A nanobody against the putative ribonuclease P protein subunit p14 of Stichopus japonicus

Target sequence: MEGEFERIVLKSPQYHYMMVQLDLFGAKANFDSDLFKNLIMKALKGLHGDVGGSISVDIIRFEKKSLKSILRVPSIGLVKVWSALTLYSSHNDKPCHFKVSKVSPHLPSLSVNSRDFTSELLLEKV

Starting nanobody, numbered sequentially along the chain: EVQLVESGGGVVQPGGSLRLSCVASRIIVSFHLMAWYRQTPGNQRDWLATIDIFDKLFYADSVKGRFTVSRDNAKNTVYLQMNSLRPEDTALYYCRDAFGDYWGQGTLVTVSS

Folding the sequences together gives this model.
Amino acid sequence: MEGEFERIVLKSPQYHYMMVQLDLFGAKANFDSDLFKNLIMKALKGLHGDVGGSISVDIIRFEKKSLKSILRVPSIGLVKVWSALTLYSSHNDKPCHFKVSKVSPHLPSLSVNSRDFTSELLLEKV
Amino acid sequence: EVQLVESGGGVVQPGGSLRLSCVASRIIVSFHLMAWYRQTPGNQRDWLATIDIFDKLFYADSVKGRFTVSRDNAKNTVYLQMNSLRPEDTALYYCRDAFGDYWGQGTLVTVSS
């Protein structure tokens, strides 16, 4: 029933992908992907309470040196995640900022240059 | 397009003071995460101070107690008050809007004995 399956799949995207970089304003930090995700979830709970904290955010790629990442978020939670990241401004009494550079329902469309996409996304697996 | 214009740089003796200004256009500074940086030749820009949308103030340890960030919303301007200046404070000083990642052209501060 491939044709019937394809009709069923022609719905709105289930997920969006966000290219996000944490800017620590020059401070040096040894973040791993777990700490990075903990900050994201802290931002969500801080702005949206338990509703924000229940949004399933997955780190698809993470690069320790640059603090660049690709997040996968449920499409229905995208606005809450985006707003929480944008407004989050401090960690341990130091300034920080989650810079959201791209948002797309498709992972390949997050590339600025398709040739450079893999080199920027050779991040620590999560 | 967003423009940030720094001014108030100049030559000052050690122990002296300067106030830098950053006048913004096409953003409202009170709704943005505004920061000051400085840069010496051959080096990356060093963060100095940040004022967030809730007026929370952050300072680098190297300038804490000597520098003060503030803003005047009526003039859409962010300030950096620099006191007790030292020769190592000599640099090009930049204003940044961290939300949009916009930078000014910089204003030069020279502290010489």

All structures and binding effects described here are predicted by computation, not measured in the laboratory.

Mutant 1. We change the binder's Arg96 to Asn in CDR3. The starting design, our baseline, has no reliable placement on the target, so the arginine has no assignable partner. The substitution likely makes the nanobody a looser binder than the baseline. The mutant cannot be placed either, so contacts offer no explanation, though losing a long, positive side chain may matter. Arg96 stays.

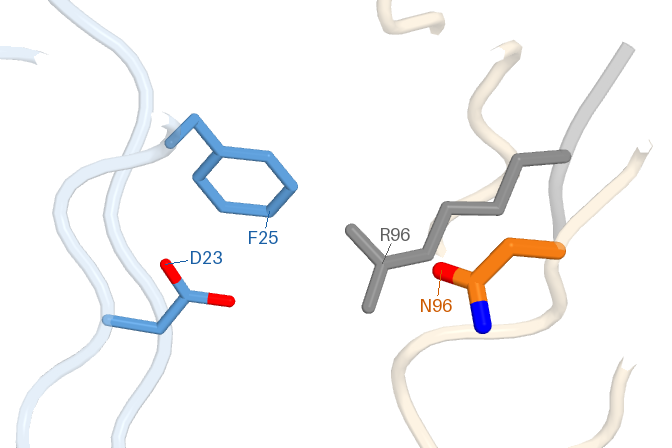
Arg96 to Asn near target Asp23 and Phe25, with the old side chain gray, the new one orange and target residues blue. Throughout, dashed lines are the polar contacts of just the one model drawn; the text goes by what most predictions agree on, which may be fewer bonds.

Mutant 2. Also in CDR3, we change Phe99 to Tyr, again with no trustworthy contacts for the old residue. This variant is predicted to bind the target better than the baseline. A definite pose emerges, with Tyr99 against the target's His97. Tyrosine keeps the aromatic ring and adds a hydroxyl, which may suit a partly polar surface. This becomes the baseline.

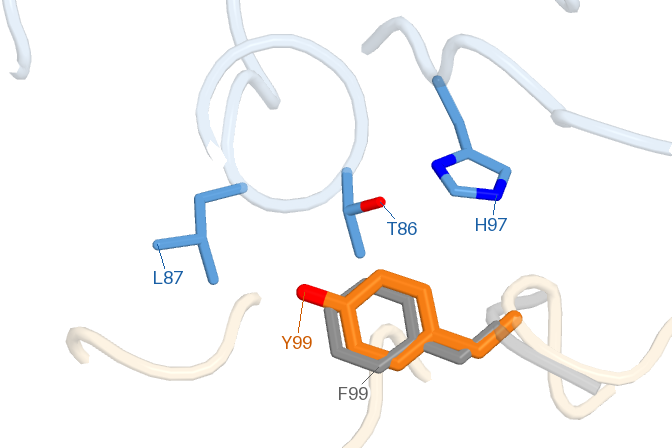
Phe99 to Tyr, with target Thr86, Leu87 and His97.

Mutant 3. Three substitutions come together: Leu33 to Asn in CDR1, Phe58 to Asn in CDR2 and Tyr99 to Trp. On the target, Leu33 touches Phe25 and His97, Phe58 covers Ser90, Asp93, Lys94 and Pro95, and Tyr99 meets His97. Predicted affinity stands far below the baseline's, and the pose becomes uncertain. Making two nonpolar contacts polar while enlarging a ring could well disrupt packing, but we cannot apportion the loss. All three are dropped.

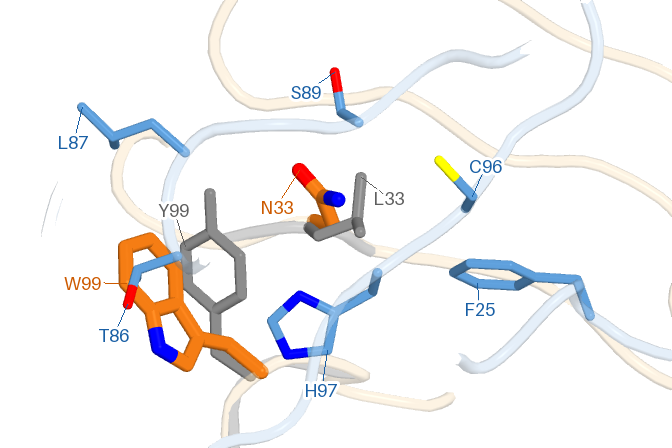
Tyr99 to Trp and Leu33 to Asn, laid onto the baseline pose, with target Phe25, Thr86, Leu87, Ser89 and His97.

Mutant 4. We change Leu33 to Pro, Asp52 to Pro in CDR2 and Asp101 to Pro in CDR3. Leu33 lies against the target's Phe25 and His97, Asp52 hydrogen-bonds to its Ser89, and Asp101 forms a salt bridge with its Lys99. With these substitutions, the modelled binder grips the target worse and has no dependable pose. Proline cannot replace either carboxylate and restricts the backbone, so several causes are plausible. The baseline stands.

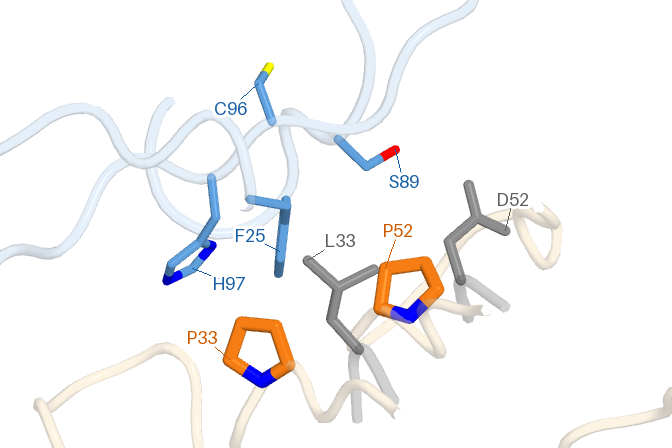
Leu33 to Pro and Asp52 to Pro, with target Phe25, Ser89, Cys96 and His97.

Mutant 5. Next is Leu33 to Lys alone, at the contact with the target's Phe25 and His97. This likely makes the binder much looser than the baseline. No convincing pose remains. A charged amine is probably a poor substitute for a branched hydrocarbon between these two rings, and we keep the leucine.

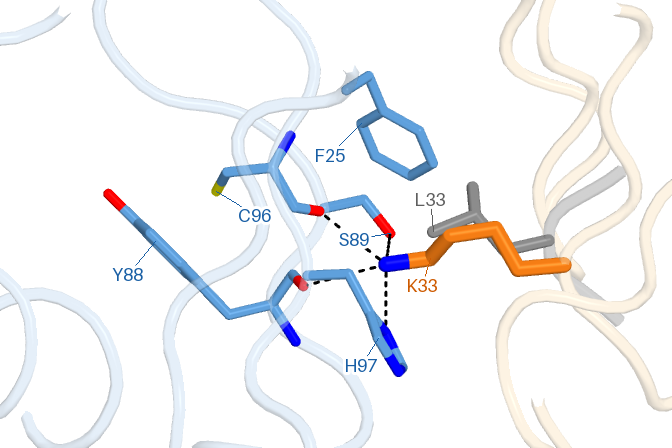
Leu33 to Lys, with target Phe25, Tyr88, Ser89 and His97.

Mutant 6. We change Asp101 to Ser, at the residue that pairs with Lys99 on a target strand. The variant is computed to be a worse binder than the baseline, and its placement is unreliable. Serine is short and neutral, so the simplest reading is that the charge pair helps hold CDR3 on the target. Asp101 is retained.

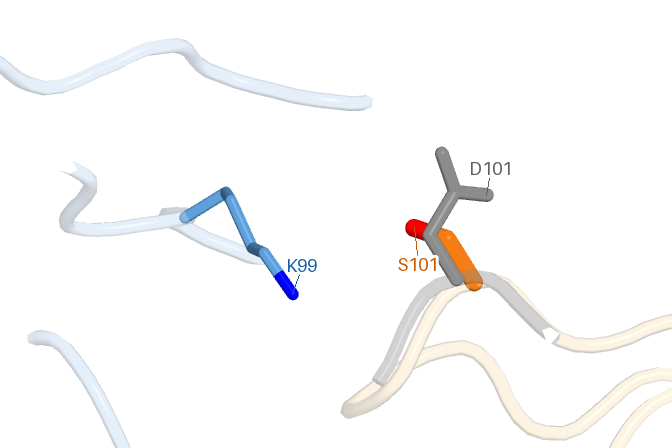
Asp101 to Ser, with target Lys99.

Mutant 7. In CDR1 we change Val29 to Leu; the valine makes no persistent contact with the target. Expected affinity is about level with the baseline's. The leucine finds no steady partner either, which probably explains the indifference. Elsewhere, the salt bridge from binder Lys56 to target Asp93 disappears without evident cost. We stay with valine.

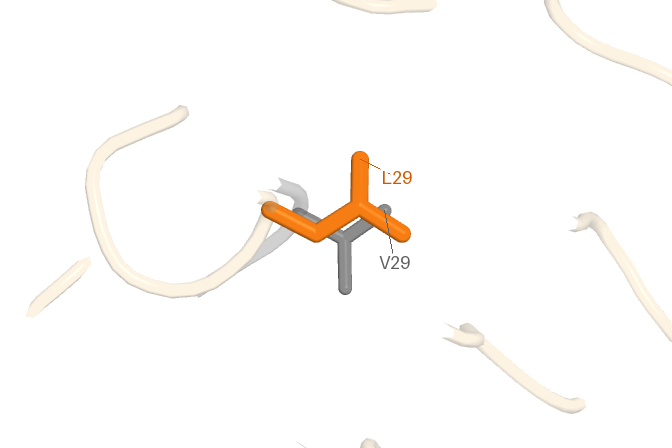
Val29 to Leu, with no target residue close enough to be drawn.

Mutant 8. We change Phe58 to Leu, where the ring rests on the target loop at Ser90, Asp93, Lys94 and Pro95. With this substitution, the binder is predicted to grip far better. Leu58 keeps all of those neighbors except Lys94. The binder's Thr50 shifts from target Pro95 to Phe25, its Tyr37 also reaches Phe25, and its Ile53 meets target Leu87, while the Lys56 bridge to target Asp93 is lost. A smaller nonpolar side chain seems to let the whole face settle more favorably. This is the new baseline.

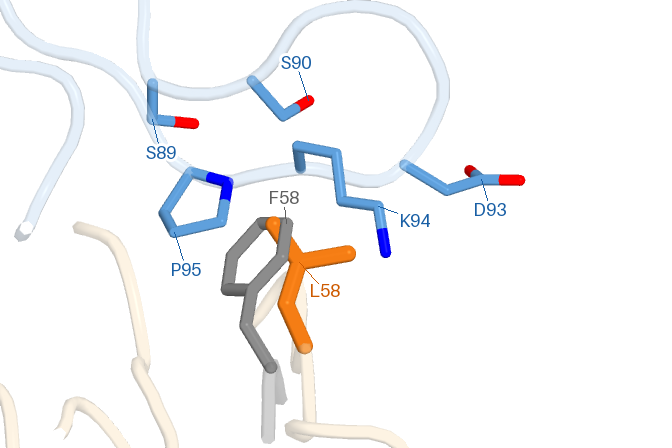
Phe58 to Leu, with target Ser90, Asp93, Lys94 and Pro95.

Mutant 9. We combine Met34 to Leu in CDR1, Ile53 to Val in CDR2 and Ala98 to Val in CDR3. Met34 has no lasting target contact, Ile53 touches the target's Leu87, and Ala98 its Phe25. Together they likely make a tighter binder than the baseline. Leu34 still has no steady partner, Val53 only grazes Leu87, and Val98 spans Phe25 and His97, while the binder's Leu33 and Tyr37 let go of Phe25. Better filling by Val98 is an attractive explanation, but no substitution is tested alone. All three enter the baseline.

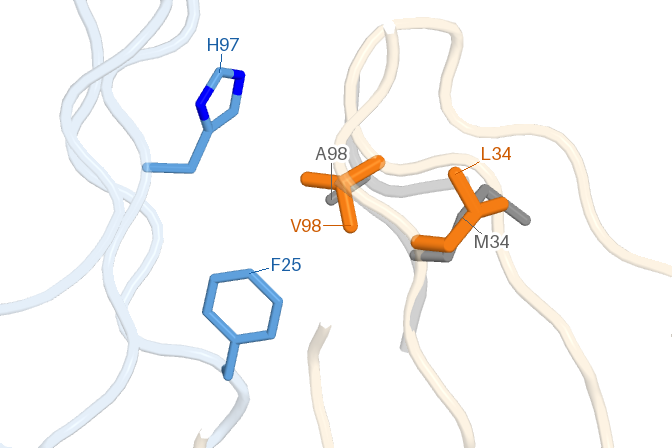
Ala98 to Val and Met34 to Leu, with target Phe25 and His97.

Mutant 10. We change Leu58 to Ala, at the contact with the target's Ser90, Asp93 and Pro95. In the prediction, this variant is a much worse binder than the baseline. Alanine merely brushes Asp93. Although going smaller than phenylalanine helped, a methyl group is apparently too little to support this loop. Leucine stays.

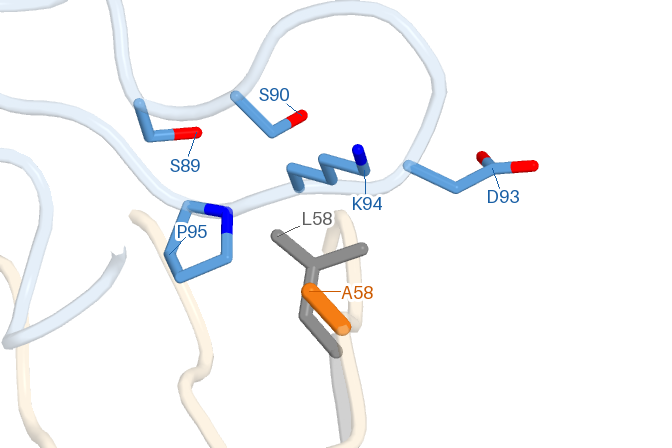
Leu58 to Ala, with target Ser90, Asp93, Lys94 and Pro95.

Mutant 11. We change Tyr99 to Asp. The tyrosine now bridges the target's helical Thr86 and its His97 on a strand. Computed affinity falls far below the baseline's. The aspartate scarcely reaches either residue, suggesting that a short, charged group cannot replace the ring's broad surface. We keep Tyr99.

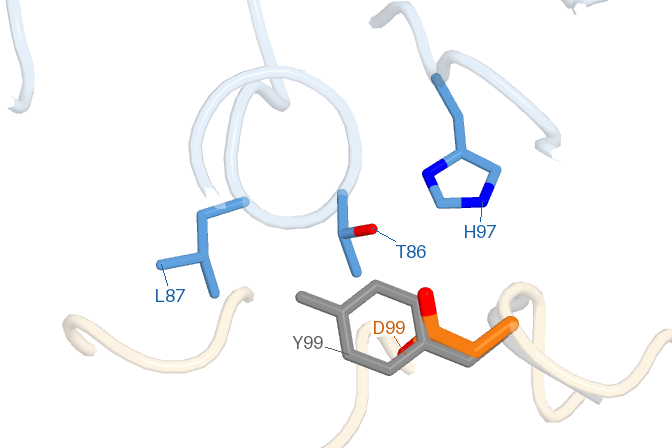
Tyr99 to Asp, with target Thr86, Leu87 and His97.

Mutant 12. We change Leu58 to Val, again where leucine meets the target's Ser90, Asp93 and Pro95. The modelled binder grips about as well as the baseline. Valine sits against Asp93 and Lys94 instead, so a branched, nonpolar side chain of moderate size may matter more than the exact partners. With no clear gain, leucine remains.

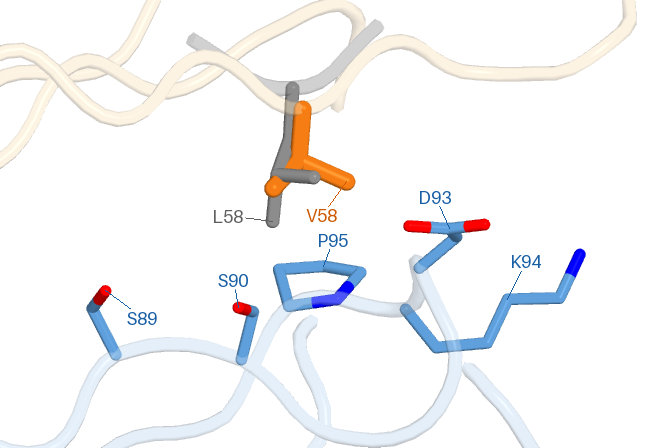
Leu58 to Val, with target Ser90, Asp93, Lys94 and Pro95.

Mutant 13. Now we change Leu58 to Asn, at the same three target loop residues. This likely makes the binder far looser than the baseline. Yet Asn58 hydrogen-bonds to the target's Ser90 and the backbone of Asp93, and still touches Pro95. Meanwhile, the binder's Lys56 loses its own hydrogen bond to Ser90. The new bonds presumably fail to repay that loss and the cost of stripping water from an amide. The substitution is discarded.

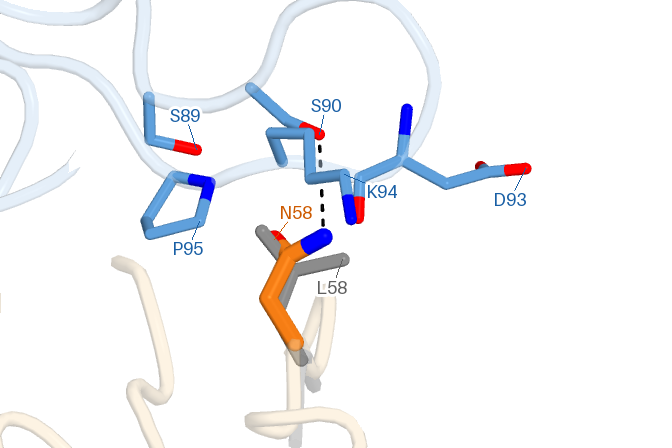
Leu58 to Asn, with target Ser90, Asp93, Lys94 and Pro95.

Mutant 14. We change the binder's Tyr99 to Lys, where the ring lies against the target's Thr86 and His97. The variant is expected to bind much worse than the baseline. Lysine reaches Thr86 but loses His97. Since residues of both charges fare badly here, the missing ring is a likelier cause than the sign of the charge. Tyrosine is kept.

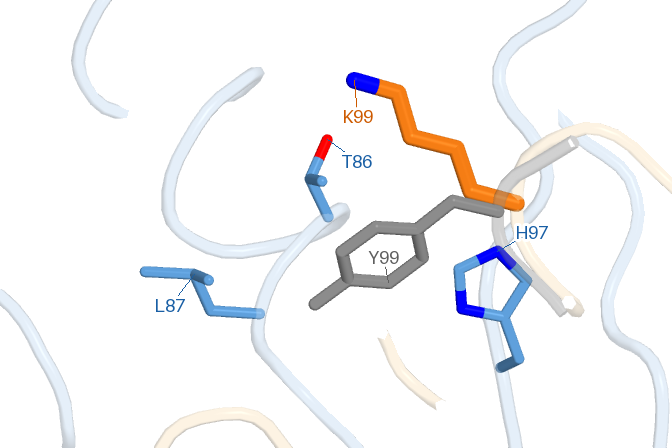
Tyr99 to Lys, with target Thr86, Leu87 and His97.

Mutant 15. We combine Leu33 to Ile, Leu58 to Tyr and Tyr99 to Phe. On the target, Leu33 now touches Ser89 and His97, Leu58 touches Ser90, Asp93 and Pro95, and Tyr99 touches Thr86 and His97. Predicted affinity stands far below the baseline's, with no credible pose. The set alters branching at 33, restores a ring at 58 and removes the hydroxyl at 99; this mutant cannot separate those effects. None is adopted.

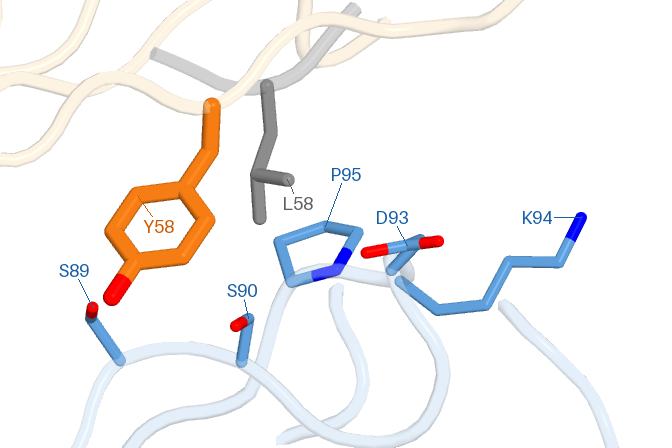
Leu58 to Tyr within the triple mutant, with target Ser90, Asp93, Lys94 and Pro95.

Mutant 16. We take Leu58 to Tyr by itself, at the contact with the target's Ser90, Asp93 and Pro95. With it, the binder is computed to grip far worse. Tyr58 keeps Ser90 and Pro95 but not Asp93, and the binder's Leu33, Thr50 and Lys56 lose target Ser89, Phe25 and Ser90, respectively. The bulky ring probably unseats the surrounding interface, much as phenylalanine seemed to. This substitution could account for mutant 15, though that does not clear the other two. Leucine stays.

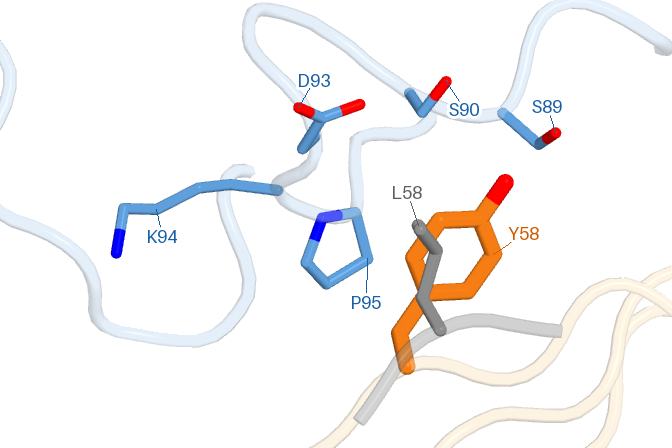
Leu58 to Tyr alone, with target Ser90, Asp93, Lys94 and Pro95.

Mutant 17. We change Asp52 to Thr; the aspartate both contacts and hydrogen-bonds to the target's Ser89. This likely makes the binder much looser than the baseline. Threonine keeps the contact without the hydrogen bond, and binder Thr50 leaves target Phe25. The Lys56 bridge to target Asp93 returns but does not compensate. The carboxylate appears to be an important acceptor for Ser89, so Asp52 is retained.

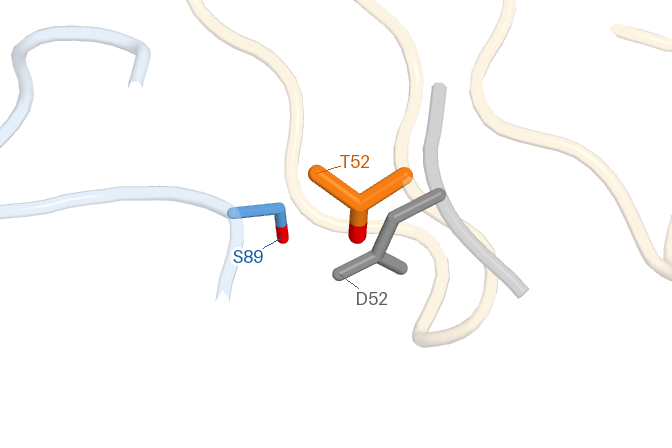
Asp52 to Thr, with target Ser89.

The best design is mutant 9, which carries Met34 to Leu, Ile53 to Val, Phe58 to Leu, Ala98 to Val and Phe99 to Tyr. It has a confidently modelled interface and is predicted to bind far better than the starting nanobody.

Final sequence: EVQLVESGGGVVQPGGSLRLSCVASRIIVSFHLLAWYRQTPGNQRDWLATIDVFDKLLYADSVKGRFTVSRDNAKNTVYLQMNSLRPEDTALYYCRDVYGDYWGQGTLVTVSS

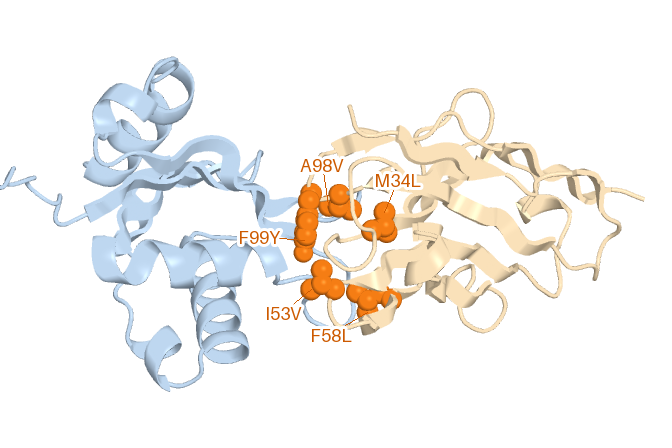
The final complex, with the target pale blue, the binder pale orange and side chains that differ from the start as orange spheres.

The predictions favor close packing around the target's Phe25 and His97. Binder Val98 touches both, framework Trp47 and CDR2 Thr50 meet Phe25, and Leu33 meets His97 and Ser89. Tyrosine is the preferred residue at binder position 99, spanning target Thr86 and His97, while Phe54 covers the neighboring Leu87. Against the target loop from Ser90 to Pro95, binder position 58 does best with a medium, branched aliphatic side chain, leucine or valine.

The favored polar contacts are specific: binder Asp52 to target Ser89, and binder Asp101 to target Lys99. Binder Arg96 forms a salt bridge with target Asp23, which may explain mutant 1, and binder Lys56 hydrogen-bonds to target Ser90. The alternative bridge from Lys56 to Asp93 appears dispensable.

The predictions argue against lysine at binder position 33, either charge at 99, and alanine, asparagine or an aromatic ring at 58. They also disfavor giving up the charged side chains at 52, 96 and 101. Even at a polar target loop, added hydrogen bonds need not be worth as much as a well-fitted nonpolar side chain.